The binder, a nanobody, covers a surface of Kribbella barstar made up of a helix, neighboring strands and the C-terminal tail. Aromatic and aliphatic side chains lie there among asparagines and acidic residues. The structures and binding outcomes described here are all computed, not measured.

Target sequence: MSYELVFWQQSASQTLDPESIYQELMDERGSVPGLNDIPVDAFLDALVASFPGASREANGASEWLTWVSPTQRAGLEVTWSRHHLRADCRGMSGDNMNRIVNVAIGLGCPLYDPQVGERFAFDGH

Starting binder: EVQLLESGGGEVQPGGSLRLSCAASGFTLNLYIMSWYRQAPGKQREWVSTIVGDGNTYYAESVKGRFTISRDNAKNTLYLQMSSLRAEDTAVYYCAKEDVNPFNPGTDRVSVDYWGQGTLVTVKP

The predicted pose of the binder on its target:
Amino acid sequence: MSYELVFWQQSASQTLDPESIYQELMDERGSVPGLNDIPVDAFLDALVASFPGASREANGASEWLTWVSPTQRAGLEVTWSRHHLRADCRGMSGDNMNRIVNVAIGLGCPLYDPQVGERFAFDGH
Amino acid sequence: EVQLLESGGGEVQPGGSLRLSCAASGFTLNLYIMSWYRQAPGKQREWVSTIVGDGNTYYAESVKGRFTISRDNAKNTLYLQMSSLRAEDTAVYYCAKEDVNPFNPGTDRVSVDYWGQGTLVTVKP
Repeated sequence: MSYELVFWQQSASQTLDPESIYQELMDERGSVPGLNDIPVDAFLDALVASFPGASREANGASEWLTWVSPTQRAGLEVTWSRHHLRADCRGMSGDNMNRIVNVAIGLGCPLYDPQVGERFAFDGH
Repeated sequence: EVQLLESGGGEVQPGGSLRLSCAASGFTLNLYIMSWYRQAPGKQREWVSTIVGDGNTYYAESVKGRFTISRDNAKNTLYLQMSSLRAEDTAVYYCAKEDVNPFNPGTDRVSVDYWGQGTLVTVKP
């Protein structure tokens, strides 16, 4: 079973609840009013640096990132749009998932965890 | 190997200004949460300011309007511009690379991954 992590960056004026934004992203394939474009190439470069052996794959217009751990017990599949990035995590530890979140937060893209319906952002100390 | 090297500390008069620098090596600074902390003699280390990848900045209430955090991505360097300095700003100032930990609840939700060596700021009467 995979654990889904979703990342987007919303403008200060966006007031929809996170679950509503998530459902629109999934239904509209990544176009939601009030979301900023995310820095996809920087995000992918940082993920490749964090998960050595990750590779970008393509089939026609579709593109995604894959990674399998050296022991092959953990795996990662990443898809994206101009407004979001989705990581599907299989067999990954909390430390490995936190690594993805730290890349995302550093690029201004807070986490949404649809398994528990929680938005996680850095908002100060 | 990750290194954070602070510089720019020194003695200043009240109302004066200093610019602290933190040169980072071993990682790309603008992909991570970066902060300044300080520790006055006999006190606990306290948070001062944070910058995240989307350019958002955060400040402790005691320094708002007087301190500005910034970075130069080409030089991989973090800055703290301090102005209107007061005696209570006297401290060793530390650069920090921070992590968030949403998936390990036994760990602090925000933790420092790497500390710099510190640079002393003394505000004299």

Numbering is sequential along each chain, without an antibody scheme, and all edits are to the binder. Initially, binder CDR3 lies along target Gly94 to Asn102 and reaches target Phe120, while CDR1 and CDR2 meet target Ile105 to Gly108 and Phe122. Each variant is built on the best design so far, the incumbent, and compared with it.

## Variant 1

Predicted affinity following Val52→Phe + Asp54→Glu + Pro102→Phe turns out far lower. In the incumbent, binder Val52 rests on target Phe122, and binder Pro102 against target Asn98, Val101 and Phe120. Added rings may crowd these sites, but no reliable pose emerges to confirm this.

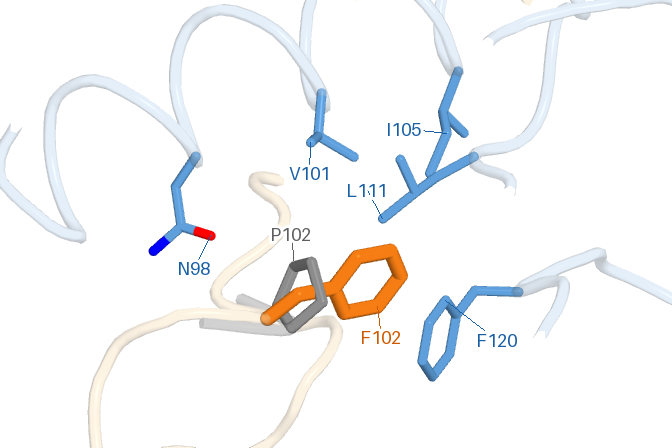
Pro102→Phe is shown with the old side chain gray, the new one orange, and target residues including Asn98, Val101 and Phe120 blue. The close-ups each come from a single predicted structure, whose polar contacts are dashed; the description keeps to bonds found in a majority of the models.

## Variant 2

Should the binder carry Pro102→Ala + Val110→Ala + Ser111→Asp, its affinity is expected to fall sharply. Its placement becomes uncertain. The alanines shorten side chains that covered target Phe120, Phe122 and His125, plausibly sacrificing nonpolar contact, while binder Ser111 had no stable partner.

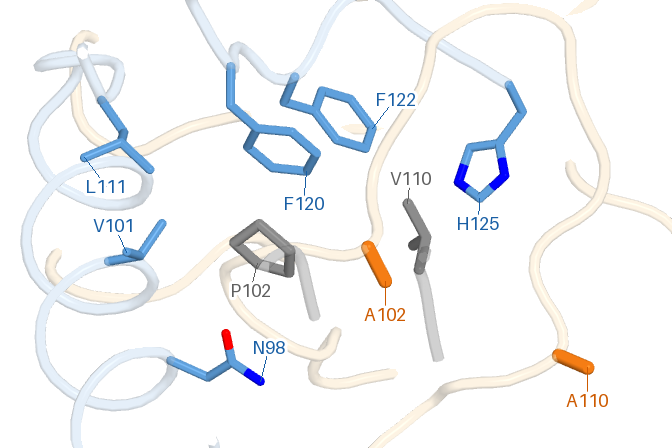
Pro102→Ala + Val110→Ala is overlaid on the incumbent's pose near target Phe120, Phe122 and His125.

## Variant 3

What is modeled here is Val52→Ser + Glu98→His + Asn101→Thr, and it appears to impair binding severely. No dependable complex results. Serine offers target Phe122 less nonpolar surface, and replacing binder Glu98 may break its hydrogen bond to target His125.

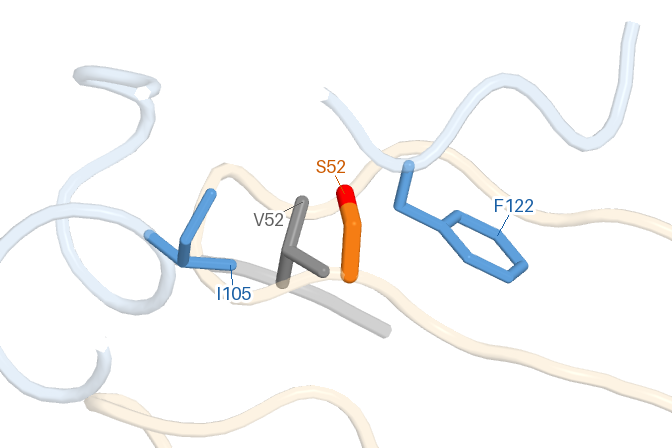
Val52→Ser is shown beside target Ile105 and Phe122.

## Variant 4

Relative to the incumbent, Val100→Tyr + Asn101→His + Arg109→Leu is predicted to bind worse. The tyrosine gains contact with target Val101 and Ile105 and hydrogen-bonds to the target Phe120 backbone. However, leucine loses the arginine's contact with that residue, and binder Asp99 and Pro102 leave target Asn102 and Asn98, respectively. These losses may outweigh the gains.

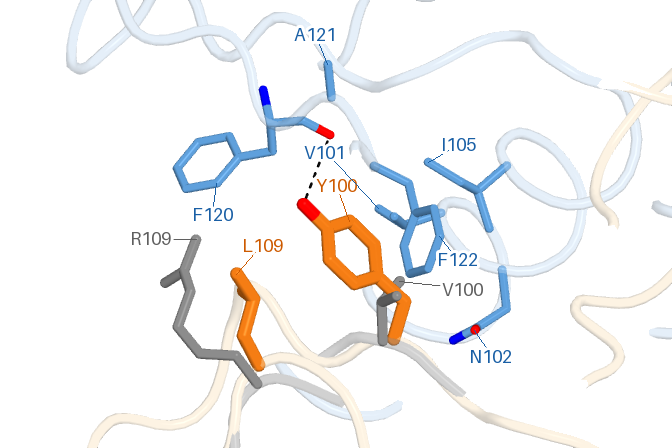
Val100→Tyr + Arg109→Leu is shown with target Val101, Ile105 and Phe120.

## Variant 5

Computed affinity following Val52→Lys + Asp99→Thr + Pro102→Phe turns out lower. Binder Thr99 hydrogen-bonds to target Asn102, and the phenylalanine reaches target Leu111. Yet lysine only grazes target Phe122, and binder Tyr58 and Glu98 lose contacts with the target's tail, suggesting that a charge suits this aromatic patch poorly.

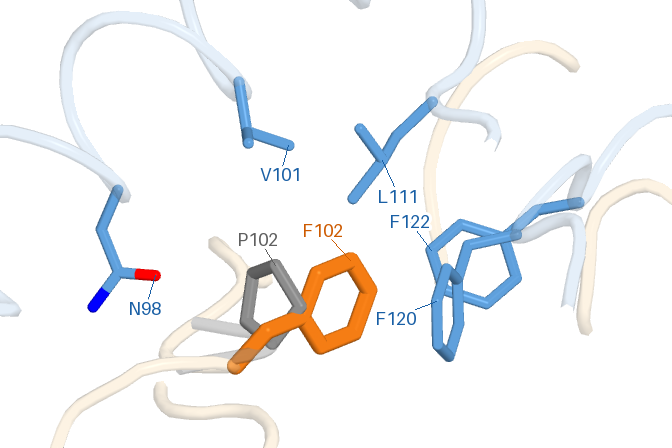
Pro102→Phe is shown among target Asn98, Val101, Leu111 and Phe120.

## Variant 6

Should the binder carry Leu31→Phe + Phe103→His + Arg109→Val, its predicted affinity drops steeply. Binder Phe103 had occupied a largely nonpolar pocket lined by target Tyr3, Leu5, Met97, Val101 and Leu111. Smaller, more polar histidine probably fills it poorly, although the pose is unresolved and the other edits may contribute.

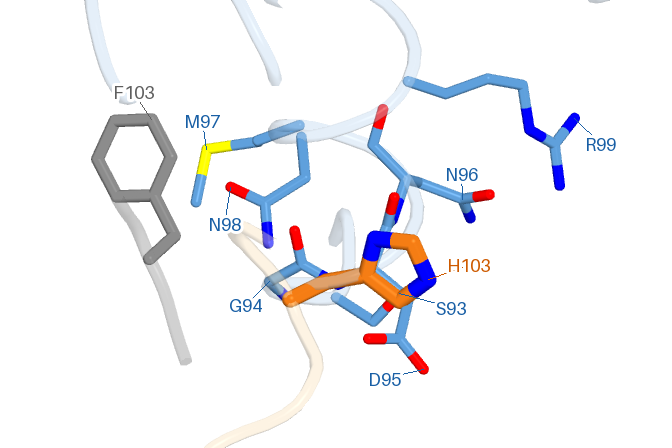
Phe103→His is overlaid on the incumbent's pose near target Gly94, Met97 and Asn98.

## Variant 7

The modeled change is Asp99→Thr + Asn101→Asp + Asn104→Gly, and it appears to weaken binding greatly. The binder finds no convincing position. Glycine cannot reproduce the side-chain hydrogen bond from binder Asn104 to target Asp95, and it may also loosen the loop.

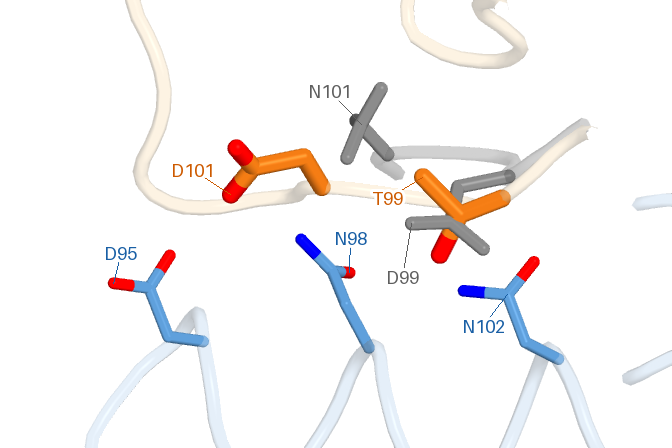
Asp99→Thr + Asn101→Asp is overlaid on the incumbent's pose near target Asp95, Asn98 and Asn102.

## Variant 8

Relative to the incumbent, Asn101→Thr + Asn104→Lys + Arg109→Val is expected to bind worse. Threonine settles against target Asn98 and the new valine keeps contact with target Phe120, which binder Val100 leaves. Despite its complementary charge, lysine loses the bond to target Asp95, so geometry may matter more than charge here.

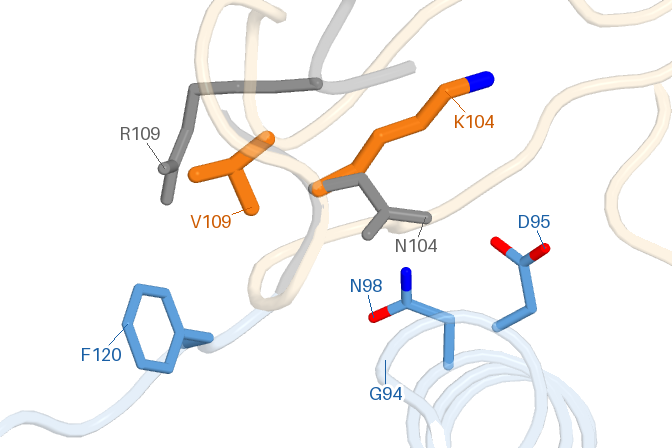
Asn104→Lys + Arg109→Val is shown with target Gly94, Asp95, Asn98 and Phe120.

## Variant 9

Predicted affinity following Gly53→Ala + Val100→Asp + Asn104→Ser turns out much lower. Without a trustworthy pose, the causes remain tentative. Aspartate puts a charge where valine met target Phe120, and alanine may disturb the backbone hydrogen bond between binder Gly53 and target Gly106.

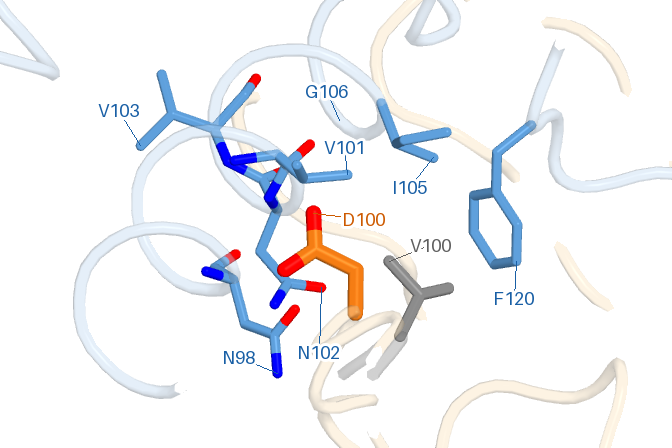
Val100→Asp is overlaid on the incumbent's pose near target Val101, Asn102, Ile105 and Phe120.

## Variant 10

Should the binder carry Val100→Thr + Asn104→Asp + Arg109→Leu, its computed affinity falls a long way. No clear binding arrangement emerges. The new aspartate may repel target Asp95, while the other edits alter side chains that lay against target Phe120. The starting design remains the incumbent.

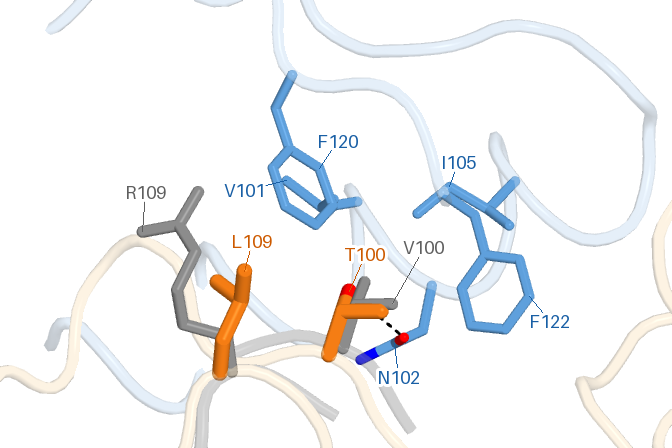
Val100→Thr + Arg109→Leu is shown with target Asn102, Ile105 and Phe120.

## Variant 11

What is modeled in this case is Asp54→Val + Tyr58→Trp + Pro102→Ile, and it appears to enhance binding. Valine meets target Leu107 and forms a backbone hydrogen bond with target Gly106. Tryptophan spans target Phe122 to Gly124 and bonds to the target Asp123 backbone. Isoleucine retains contact with target Phe120 while its backbone bonds to target Asn98. Broader nonpolar coverage and new hydrogen bonds plausibly share the credit, and all three edits are carried forward.

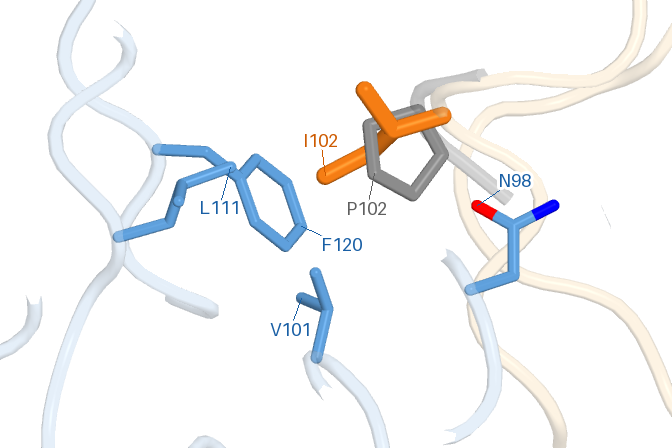
Pro102→Ile is shown among target Asn98, Val101, Leu111 and Phe120.

## Variant 12

Relative to the new incumbent, Asn56→Ser + Asp99→Thr + Phe103→Tyr is predicted to bind better. Serine hydrogen-bonds to the target Gly106 backbone and threonine to target Asn98, where their predecessors made little steady contact. Tyrosine gives up target Leu5 and Leu111 but stays against target Tyr3 and Met97 and bonds to the target Met92 backbone. The binder shifts, bringing its Leu31 to target Ser50, Arg99 and Asn102. The new polar contacts may together stabilize this pose, and the variant becomes the incumbent.

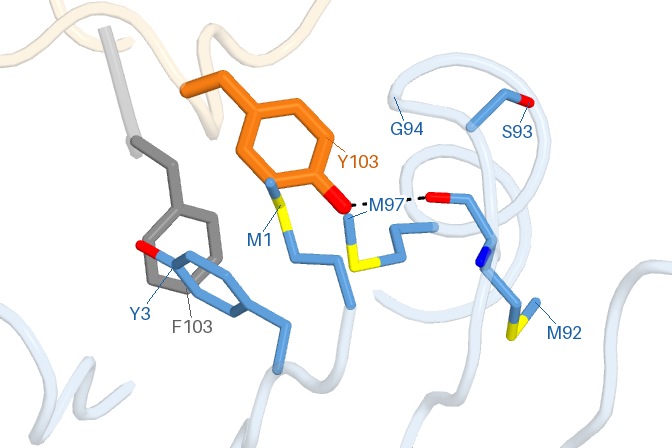
Phe103→Tyr is shown near target Tyr3, Met92 and Met97, with the old binder overlaid on the new pose.

## Variant 13

Modeled affinity following Tyr32→Thr + Val52→Asn + Val54→Trp turns out far lower. Binder Tyr32 had hydrogen-bonded to target Asp95 and Arg99, whereas the shorter threonine finds no lasting partner. In a shifted pose, tryptophan reaches target Gln9, Gly108 and Pro110 and asparagine bonds to the target Phe122 backbone, apparently without compensating.

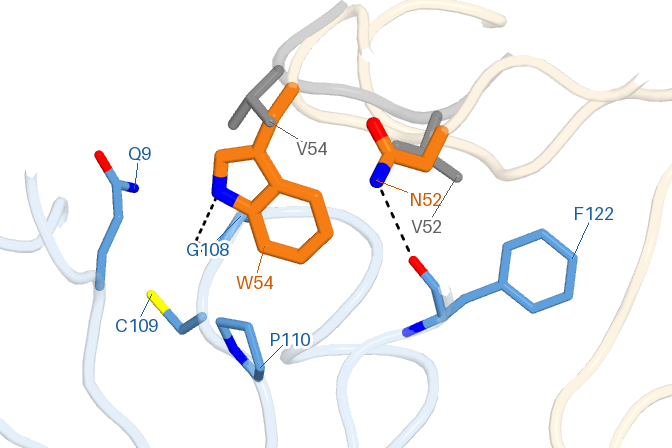
Val52→Asn + Val54→Trp is shown near target Gln9, Pro110 and Phe122, with the old binder overlaid on the new pose.

## Variant 14

Should the binder carry Val52→Ser + Trp58→Asp + Glu98→Tyr, its affinity is expected to plunge. Aspartate loses the tryptophan's coverage of target Ile105 and Phe122 to Gly124, probably a major cost. Tyrosine trades the hydrogen bond to target His125 for contact with target Phe122, and the binder repositions.

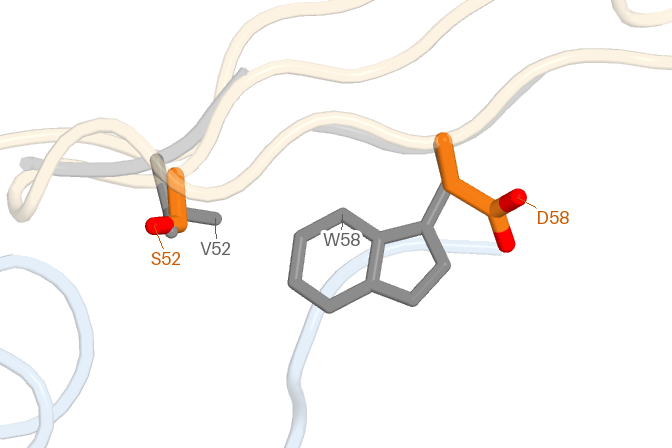
Val52→Ser + Trp58→Asp is shown with the old binder overlaid on the new pose and no target residue close enough to draw.

## Variant 15

Here the model carries Trp58→Asp + Tyr103→Phe + Val110→Ala, and binding appears strongly impaired. Aspartate sits near target Asp123, suggesting repulsion, and alanine loses target Phe120 and His125. As the pose shifts, phenylalanine regains target Leu5 and Leu111 but forfeits the bond to target Met92.

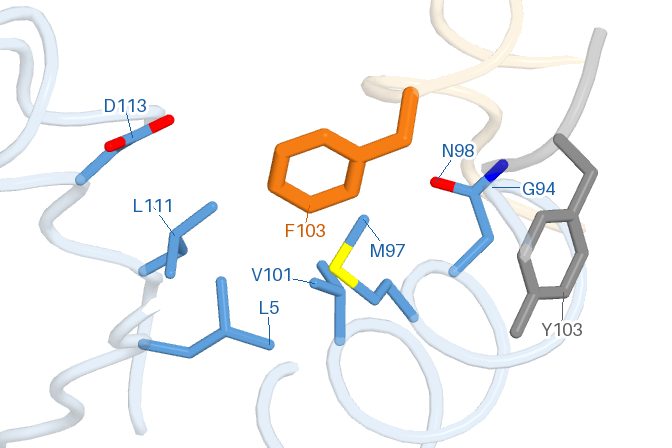
Tyr103→Phe is shown near target Leu5, Met97 and Leu111, with the old binder overlaid on the new pose.

## Variant 16

Relative to the incumbent, Ser56→Arg + Glu98→Tyr + Ile102→Ser is predicted to bind far worse. The complex cannot be placed reliably. The edits endanger hydrogen bonds to target Gly106 and His125 and remove a nonpolar side chain that lay against target Tyr3 and Met97.

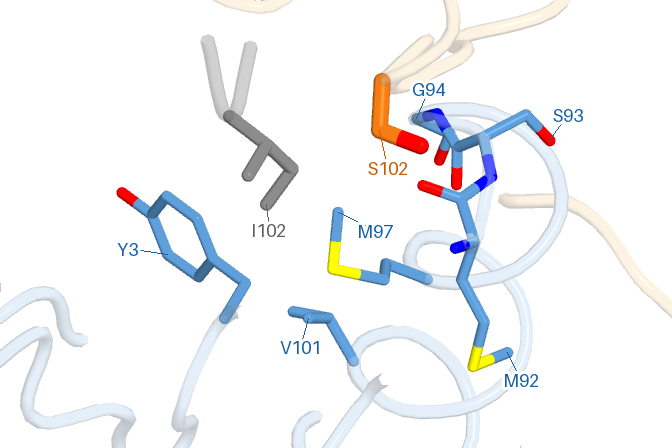
Ile102→Ser is overlaid on the incumbent's pose near target Tyr3, Met97 and Val101.

## The resulting design

The best design overall is variant 12, predicted to bind far better than the start, with a confidently modeled interface. It carries Asp54→Val + Asn56→Ser + Tyr58→Trp + Asp99→Thr + Pro102→Ile + Phe103→Tyr.

Final binder: EVQLLESGGGEVQPGGSLRLSCAASGFTLNLYIMSWYRQAPGKQREWVSTIVGVGSTWYAESVKGRFTISRDNAKNTLYLQMSSLRAEDTAVYYCAKETVNIYNPGTDRVSVDYWGQGTLVTVKP

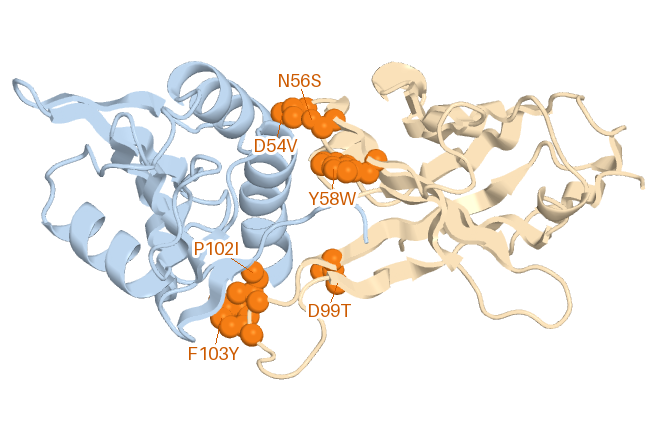
The final complex shows the target in pale blue and the binder in pale orange, with side chains that differ from the start as orange spheres.

## What the target wants

Because the edits come in groups, preferences at single positions are inferences. The predictions favor aromatic anchors that also form hydrogen bonds or cover broad surfaces: binder Trp58 on the target's tail, binder Tyr103 beside target Tyr3 and Met97, and binder Tyr32 at target Asp95 and Arg99. Around these they favor branched nonpolar side chains at binder positions 31, 54, 100, 102 and 110, and small hydrogen-bonding ones at 56 and 99. The favored design also pairs binder Glu98 with target His125, and forms salt bridges from binder Lys97 to target Asp95 and from binder Arg109 to target Asp113 and Glu118.

The predictions disfavor variants that put aspartate at binder positions 58, 100 or 104, shrink the side chains at 32, 102 or 110, or replace binder Arg109. Every variant replacing binder Val52 or Asn104 also fares worse, so keeping both is favored, although the final contacts do not explain why.